# Side-chain replacements in a nanobody against Lon protease 2

The target is the proteolytic domain of Lon protease 2 from Hydrogenovibrio crunogenus: NQQMGTVTGLAWTSMGGATLTIEASRVHTLNRGFKLSGQLGDVMQESASIAYSYIASNLDKYKADPEFFDKAFVHLHVPDGATPKDGPSAGVTMATALLSLARNEAIKKPLAMTGELSLTGQVLPVGGIREKVIAARRVGIKELILPDENRKDYDELPDYLKEGMTLHFAKHFDDVAKLTFHI

The starting binder is a 122-residue nanobody: EVQLLESGGGEVQPGGSLRLSCAASGFTFSDYWMSWYRQAPGKQREWVSTIGKRTFKSYAESVKGRFTISRDNAKNTLYLQMSSLRAEDTAVYYCAKAKYFIISVDSSEISWGQGTLVTVKP

Computed backbone of the complex, before any changes:
Amino acid sequence: NQQMGTVTGLAWTSMGGATLTIEASRVHTLNRGFKLSGQLGDVMQESASIAYSYIASNLDKYKADPEFFDKAFVHLHVPDGATPKDGPSAGVTMATALLSLARNEAIKKPLAMTGELSLTGQVLPVGGIREKVIAARRVGIKELILPDENRKDYDELPDYLKEGMTLHFAKHFDDVAKLTFHI
Amino acid sequence: EVQLLESGGGEVQPGGSLRLSCAASGFTFSDYWMSWYRQAPGKQREWVSTIGKRTFKSYAESVKGRFTISRDNAKNTLYLQMSSLRAEDTAVYYCAKAKYFIISVDSSEISWGQGTLVTVKP
Repeated sequence: NQQMGTVTGLAWTSMGGATLTIEASRVHTLNRGFKLSGQLGDVMQESASIAYSYIASNLDKYKADPEFFDKAFVHLHVPDGATPKDGPSAGVTMATALLSLARNEAIKKPLAMTGELSLTGQVLPVGGIREKVIAARRVGIKELILPDENRKDYDELPDYLKEGMTLHFAKHFDDVAKLTFHI
Repeated sequence: EVQLLESGGGEVQPGGSLRLSCAASGFTFSDYWMSWYRQAPGKQREWVSTIGKRTFKSYAESVKGRFTISRDNAKNTLYLQMSSLRAEDTAVYYCAKAKYFIISVDSSEISWGQGTLVTVKP
């Protein structure tokens, strides 16, 4: 993957498991701003605001420009915009997309992730691990970041769903940043 | 008709405190994200703080630790408690509402109040 601000998330929708490519873009640098799109429900909007606040407060920690958001108008889009989406499980994905943009650095490998993000950076467990793993496999993604507290859910899956997969289990967003940007 | 009426502005010495209020009417207050923005003389309007429908709060770095946003949904009122005020905080402060989380100085998706002036004497 060569595109900054683009991160693949794992979702569990009314249509089953799916991958979602979350896109963060700097629209202009005239003033600070933040906009969401993608028909996001209230919980997911809160997750986006948490991700924004967490990354903005930790830019220096993750070796990004500490002034990046002071003048950047950032648009965060969750495809598919015609499909309503909700829930907290894309929080880690949205934060990773924002960090990718702020660092001007794309994720170098096919990787998908899921997890709820707290304001202190904790990666919290999510539902739908089976459906999310199936969705990743369907599109050929074999490397995943999952919440550490979901390890049991993954381990209990049938062997054929785990074959060929590389799993990383994260407790804190620091783990995610280390895996995705080697910091 | 949507109305956002700010109050509580005034003159204060450096290091002082003020509490701003924004009385809201014409919409279901609890359904909206609420924000404070400010505009100093000769400068662009800038985002100060946002509060979500529940407990989420976020602040511009320049005010973090000194300002506290809060809301009282029973009274349809948004608050900004400002402490440790500095000359740089002198501005007209605006209450803003939006249906979802957004930070923007010029979006048609944001409804604005008339503003209340805060002056921190040098």

The site combines a helical stretch of the target, from D42 to S57, with the strand G33 to L36, the adjoining loop residues N31 and R32, and F73. The nanobody's CDR1 and CDR2 loops face the helix, while CDR3 spans helix and strand. Numbering is sequential along each chain, not by an antibody scheme.

Nothing here is measured in a lab: structures and outcomes alike come from a prediction model. Each round is compared with the working design, the best so far.

## Round 1: V105P and S107D

Does the V105P/S107D variant lose predicted affinity?

Prediction: Yes, a great deal. In CDR3, V105 grazes target N31 and S107 has no steady partner. The variant cannot be placed confidently on the target. Proline may distort the loop, but this round cannot separate the two replacements. Neither is kept.

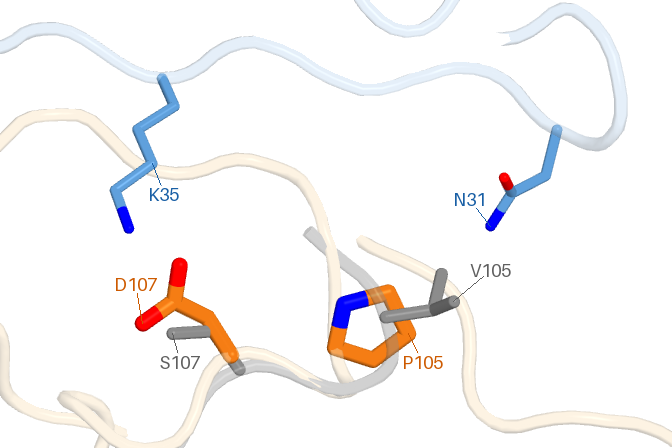
V105P and S107D near target N31 and K35, with old side chains gray, new ones orange and target residues blue. Here and below, any dashes link polar atoms that lie close in one sampled model; some don't hold up in repeat predictions, and the text doesn't count them.

## Round 2: R54Q and F101M

True or false: the R54Q/F101M variant is predicted to bind less tightly than the working design.

Prediction: True, far less tightly, and no reliable pose remains. R54 in CDR2 forms a salt bridge with target E46, while F101 in CDR3 rests against target F34, S49 and Y52. Losing either the charge or the ring could be responsible.

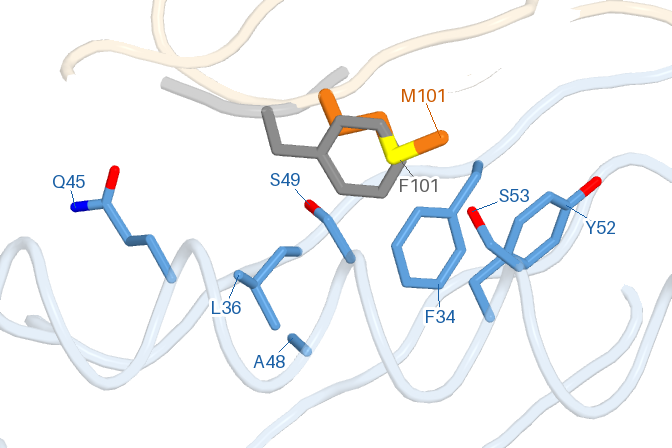
F101M among target F34, L36, Q45, S49 and Y52.

## Round 3: W33H

Is W33H something I'd regret ordering?

Prediction: Probably; modelled binding gets much worse. W33 in CDR1 lies across Q45, E46 and S49 of the target helix. Histidine yields no dependable pose, perhaps because its smaller, more polar ring cannot cover that surface.

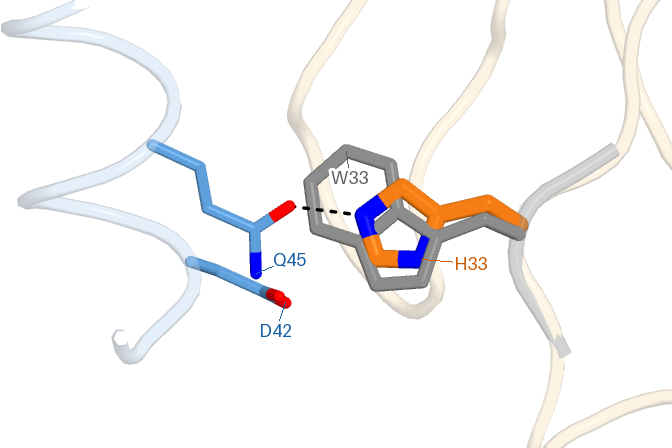
W33H near target D42 and Q45, with the old binder laid onto the new pose.

## Round 4: R54N

Does the R54N variant lose predicted affinity?

Prediction: Yes, heavily, and its placement becomes uncertain. Short, neutral asparagine cannot reproduce arginine's salt bridge to target E46. This suggests that the charge or reach of binder R54 matters.

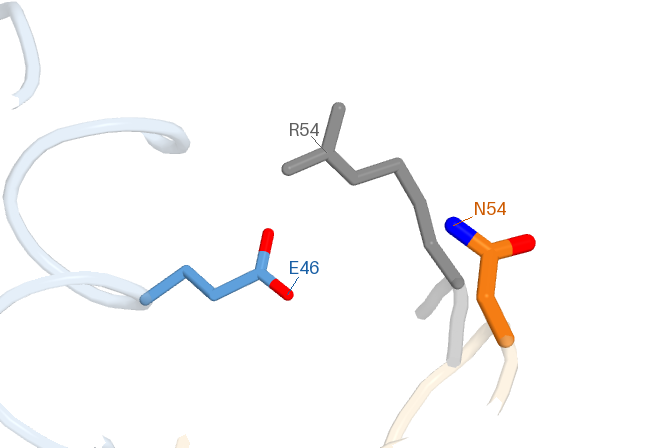
R54N beside target E46.

## Round 5: K99S

True or false: K99S weakens predicted binding.

Prediction: False; computed binding is roughly equal. Lysine and serine at this CDR3 position both only brush target Q45. Nearby, binder Y100 gains contact with target L36, and binder I102 with target K35, without evident benefit. The working design keeps K99.

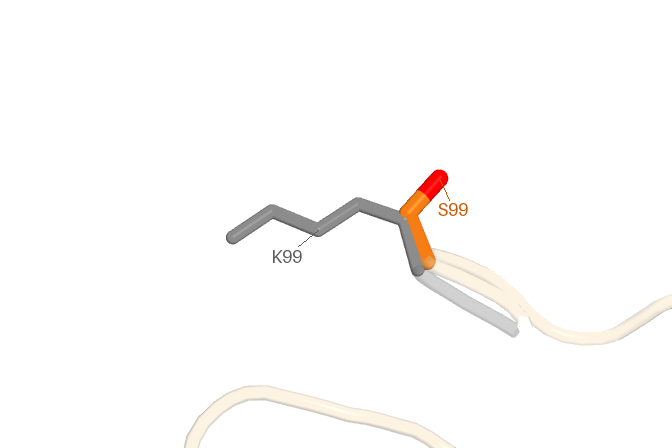
K99S, with no target residue close enough to draw.

## Round 6: F101L

Would I regret ordering F101L?

Prediction: Probably; expected binding falls sharply. Binder F101 bridges the target's strand and helix, touching F34, S49 and Y52 while its backbone hydrogen-bonds to Q45. Leucine is also hydrophobic, yet gives no trustworthy pose, so the flat aromatic shape seems important.

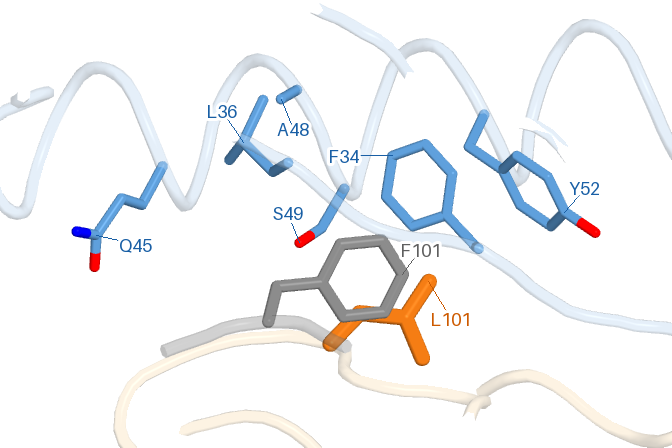
F101L among target F34, L36, Q45, A48, S49 and Y52.

## Round 7: I103W

Does the I103W variant lose predicted affinity?

Prediction: Yes, by a wide margin. I103 in CDR3 nestles against target G33, F34 and Y52, and shares a backbone-to-backbone hydrogen bond with F34. With tryptophan, the model finds no convincing arrangement. The bulky ring may keep the two backbones apart.

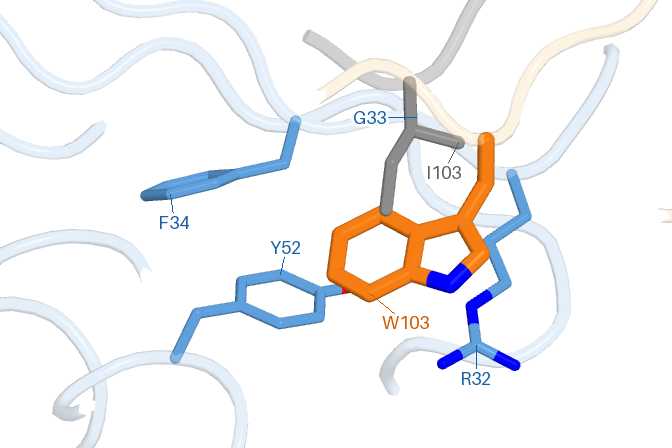
I103W beside target R32, G33, F34 and Y52.

## Round 8: Y100L

True or false: the Y100L variant is predicted to bind less tightly.

Prediction: True, much less tightly. Y100 in CDR3 leans on target Q45, whereas the leucine variant has no reliable pose. That contact alone does not explain so large a loss.

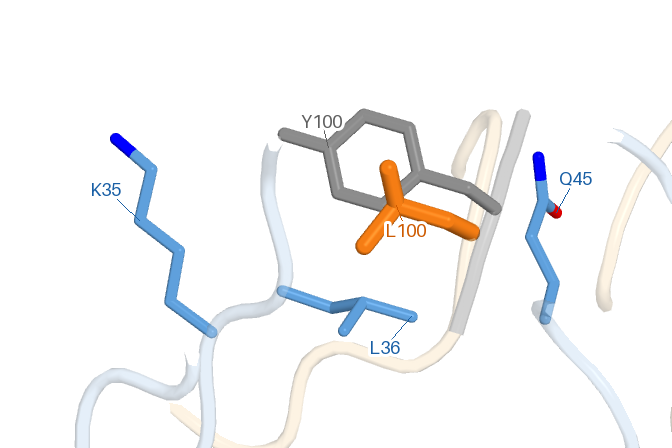
Y100L near target K35, L36 and Q45.

## Round 9: K53L and I103T

Is K53L with I103T an order I'd regret?

Prediction: Probably; modelled binding is far worse and the pose uncertain. Leucine cannot make the salt bridge from K53 in CDR2 to target D42. Threonine puts a hydroxyl where binder I103 meets target F34 and Y52. Either replacement might do the damage.

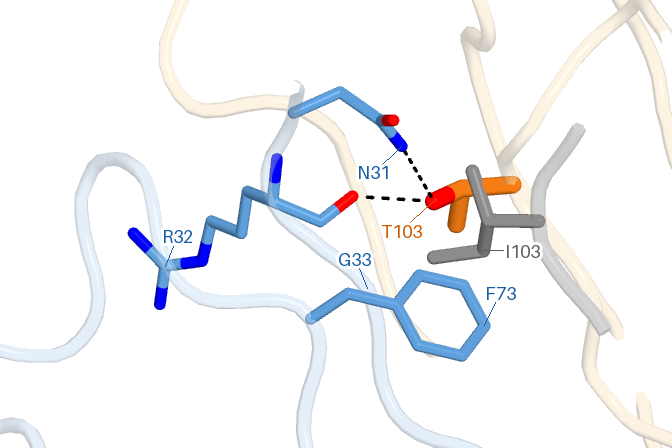
I103T near target N31, R32, G33 and F73, with the old binder laid onto the new pose.

## Round 10: I103T

Does I103T alone cost predicted affinity?

Prediction: Yes, a lot, again without a dependable pose. Threonine branches like isoleucine but is smaller and polar, which probably suits target F34 and Y52 poorly. Since it suffices for a large loss, round 9 leaves the effect of K53L unknown.

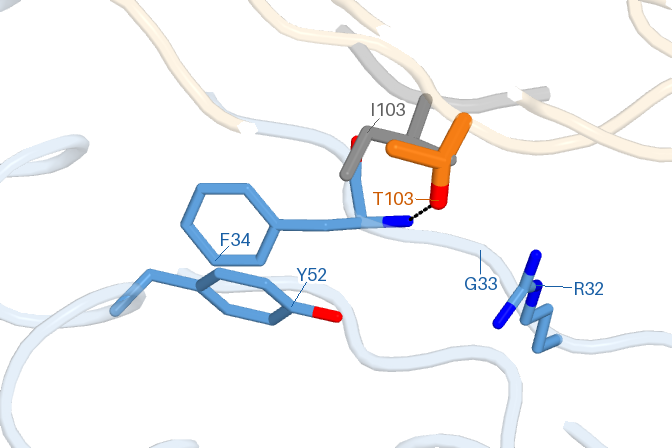
I103T beside target R32, G33, F34 and Y52.

## Round 11: W33K

True or false: W33K loosens predicted binding.

Prediction: True, greatly, and the model cannot settle on a complex. Flexible, charged lysine might seem a match for target E46, but it apparently cannot replace tryptophan's broad face against Q45, E46 and S49. The starting sequence remains the working design.

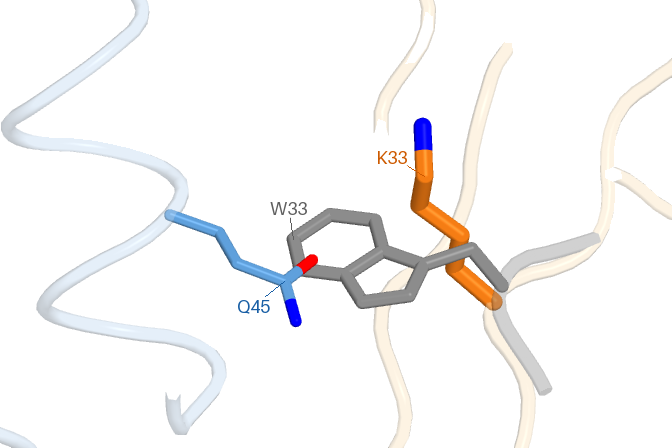
W33K near target Q45, with the old binder laid onto the new pose.

## Round 12: Y100T

Would I regret ordering Y100T?

Prediction: No, it improves modelled binding. Threonine sits against target Q45 as tyrosine does, so the contacts do not explain the gain. One possibility is that branched threonine supports an extended CDR3 backbone better than tyrosine, and leucine less well than either. Y100T enters the working design.

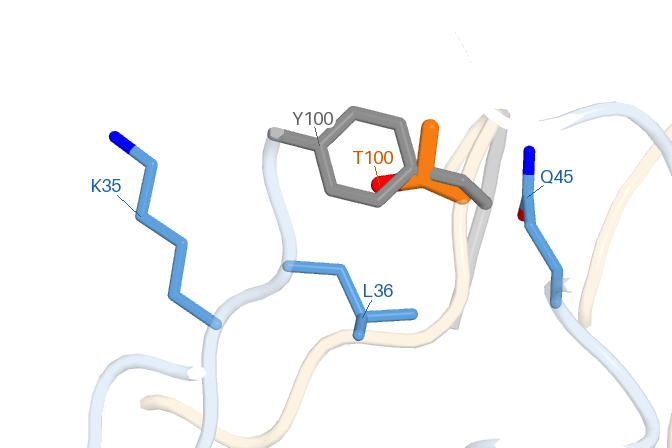
Y100T near target K35, L36 and Q45.

## Round 13: S104A and S107D

Does the S104A/S107D variant lose predicted affinity?

Prediction: No, it gains computed affinity. In the working design's CDR3, S104 only skims target F73; nonpolar alanine settles against it. S107 has no steady contact, whereas aspartate forms a salt bridge with target K35, which binder I102 now also touches.

Both replacements are carried forward, and neither can be credited alone. The presence of S107D here points to V105P as the likelier problem in round 1, although the backgrounds differ.

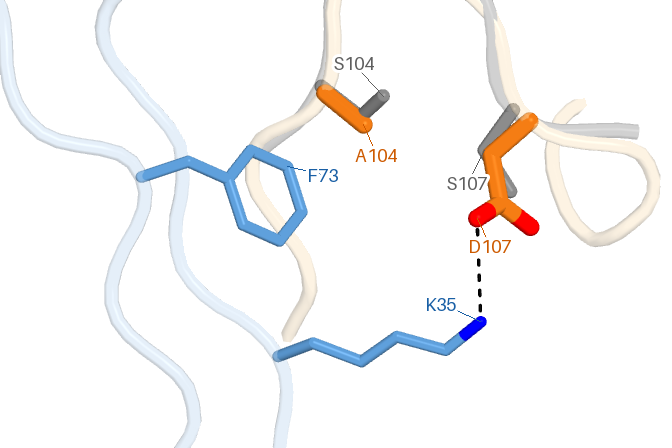
S104A and S107D with target K35 and F73.

## Round 14: W33Q and A104L

True or false: the W33Q/A104L variant is predicted to bind less tightly.

Prediction: True, far less tightly, with no credible pose. Binder W33 now hydrogen-bonds to target Q45 besides covering the helix, and binder A104 touches target F73. The earlier replacements of W33 make glutamine a suspect, but leucine could also crowd F73. Neither is kept.

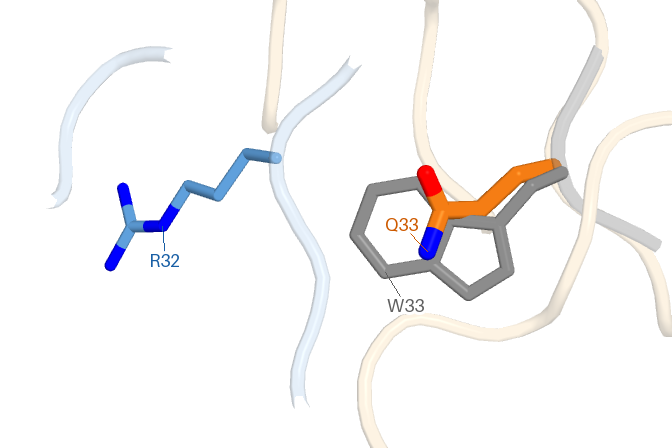
W33Q near target R32, with the old binder laid onto the new pose.

## Round 15: I103T

Would I regret ordering I103T in the updated working design?

Prediction: Probably; expected binding again gets much worse. This time there is a pose to inspect. Threonine keeps the backbone pairing with target F34, adds a hydrogen bond to that backbone and still touches Y52, but loses isoleucine's packing against G33 and F34.

Elsewhere, binder F101 loses its contact with target L36 and its backbone bond to Q45. In the binder's framework, W47 shifts from target R32 to Y52, while Q44 and R45 hydrogen-bond to target R32. The new polar contacts apparently cannot make up for the lost fit, and I103 stays.

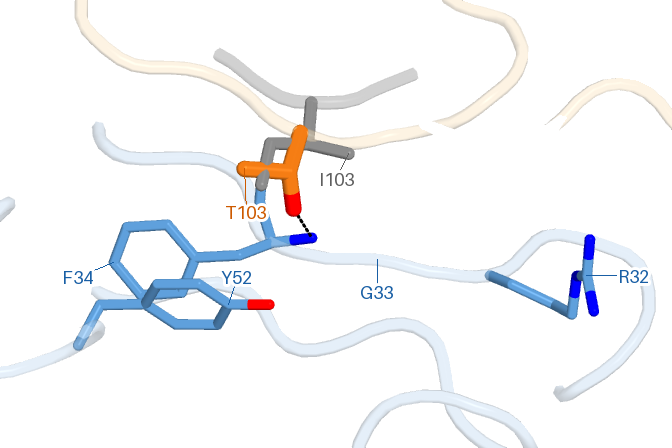
I103T with target R32, G33, F34 and Y52.

## Round 16: S58G

Does the S58G variant lose predicted affinity?

Prediction: No, computed affinity rises. S58 in CDR2 grazes target S53, and glycine makes no steady contact. However, nearby binder T55 gains hydrogen bonds to target E46 through both backbone and side chain. Glycine's flexibility or small size may let CDR2 sit better on the helix. S58G joins the working design.

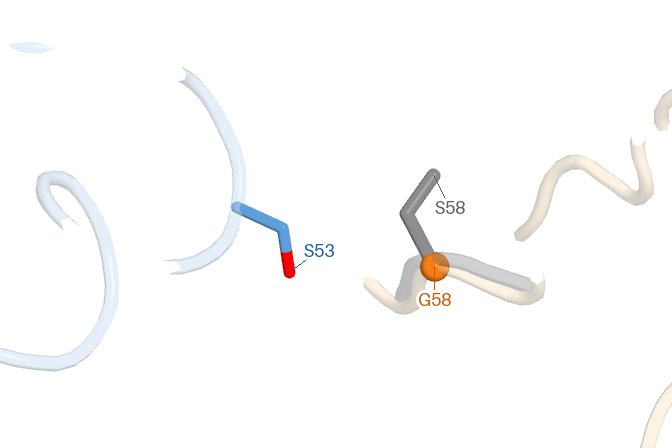
S58G beside target S53.

## Round 17: I103Y

True or false: I103Y weakens predicted binding.

Prediction: True, severely. Isoleucine fits against target G33, F34 and Y52, while tyrosine leaves the binder without a reliable placement. Like tryptophan, it is probably too large for a position so close to the target strand.

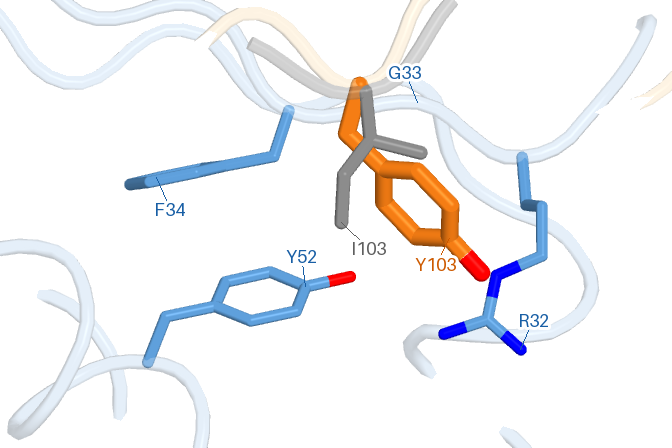
I103Y beside target R32, G33, F34 and Y52.

## The resulting design

The best design is that of round 16, carrying S58G, Y100T, S104A and S107D. It has a confidently modelled interface and is predicted to bind far better than the start.

Its sequence is: EVQLLESGGGEVQPGGSLRLSCAASGFTFSDYWMSWYRQAPGKQREWVSTIGKRTFKGYAESVKGRFTISRDNAKNTLYLQMSSLRAEDTAVYYCAKAKTFIIAVDDSEISWGQGTLVTVKP

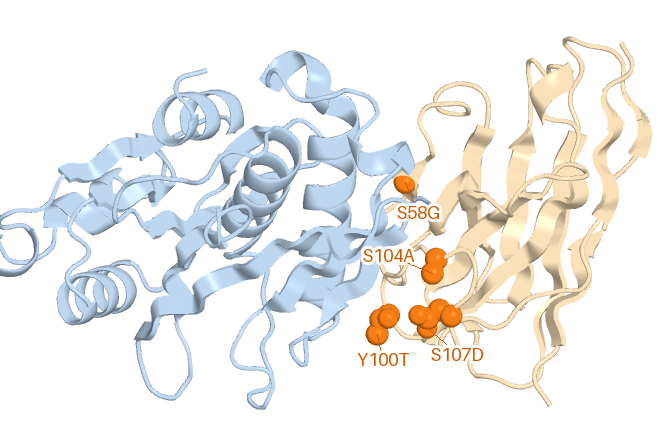
The whole final complex, with the target pale blue, the binder pale orange and side chains that differ from the start as orange spheres.

## What this target wants from a binder

The predictions favor a closely fitted hydrophobic center: binder W33 spread across the target helix, an aromatic F101 between helix and strand, and a medium-sized, nonpolar I103 whose backbone pairs with target F34.

Around that center, the favored design matches charges, with binder K53, R54 and D107 facing target D42, E46 and K35 respectively. Of these, only R54 is tested alone. The predictions also prefer threonine at binder position 100 and glycine at 58, both possibly through loop shape. Alanine at 104 is supported only together with D107, and its contact with target F73 is not a steady feature of the final model.

They argue against histidine or lysine at binder position 33, asparagine at 54, leucine at 100 or 101, and threonine or large rings at 103. Proline at 105 is suspect, with less certainty. Above all, they favor preserving the fit of the central side chains and making small adjustments around them.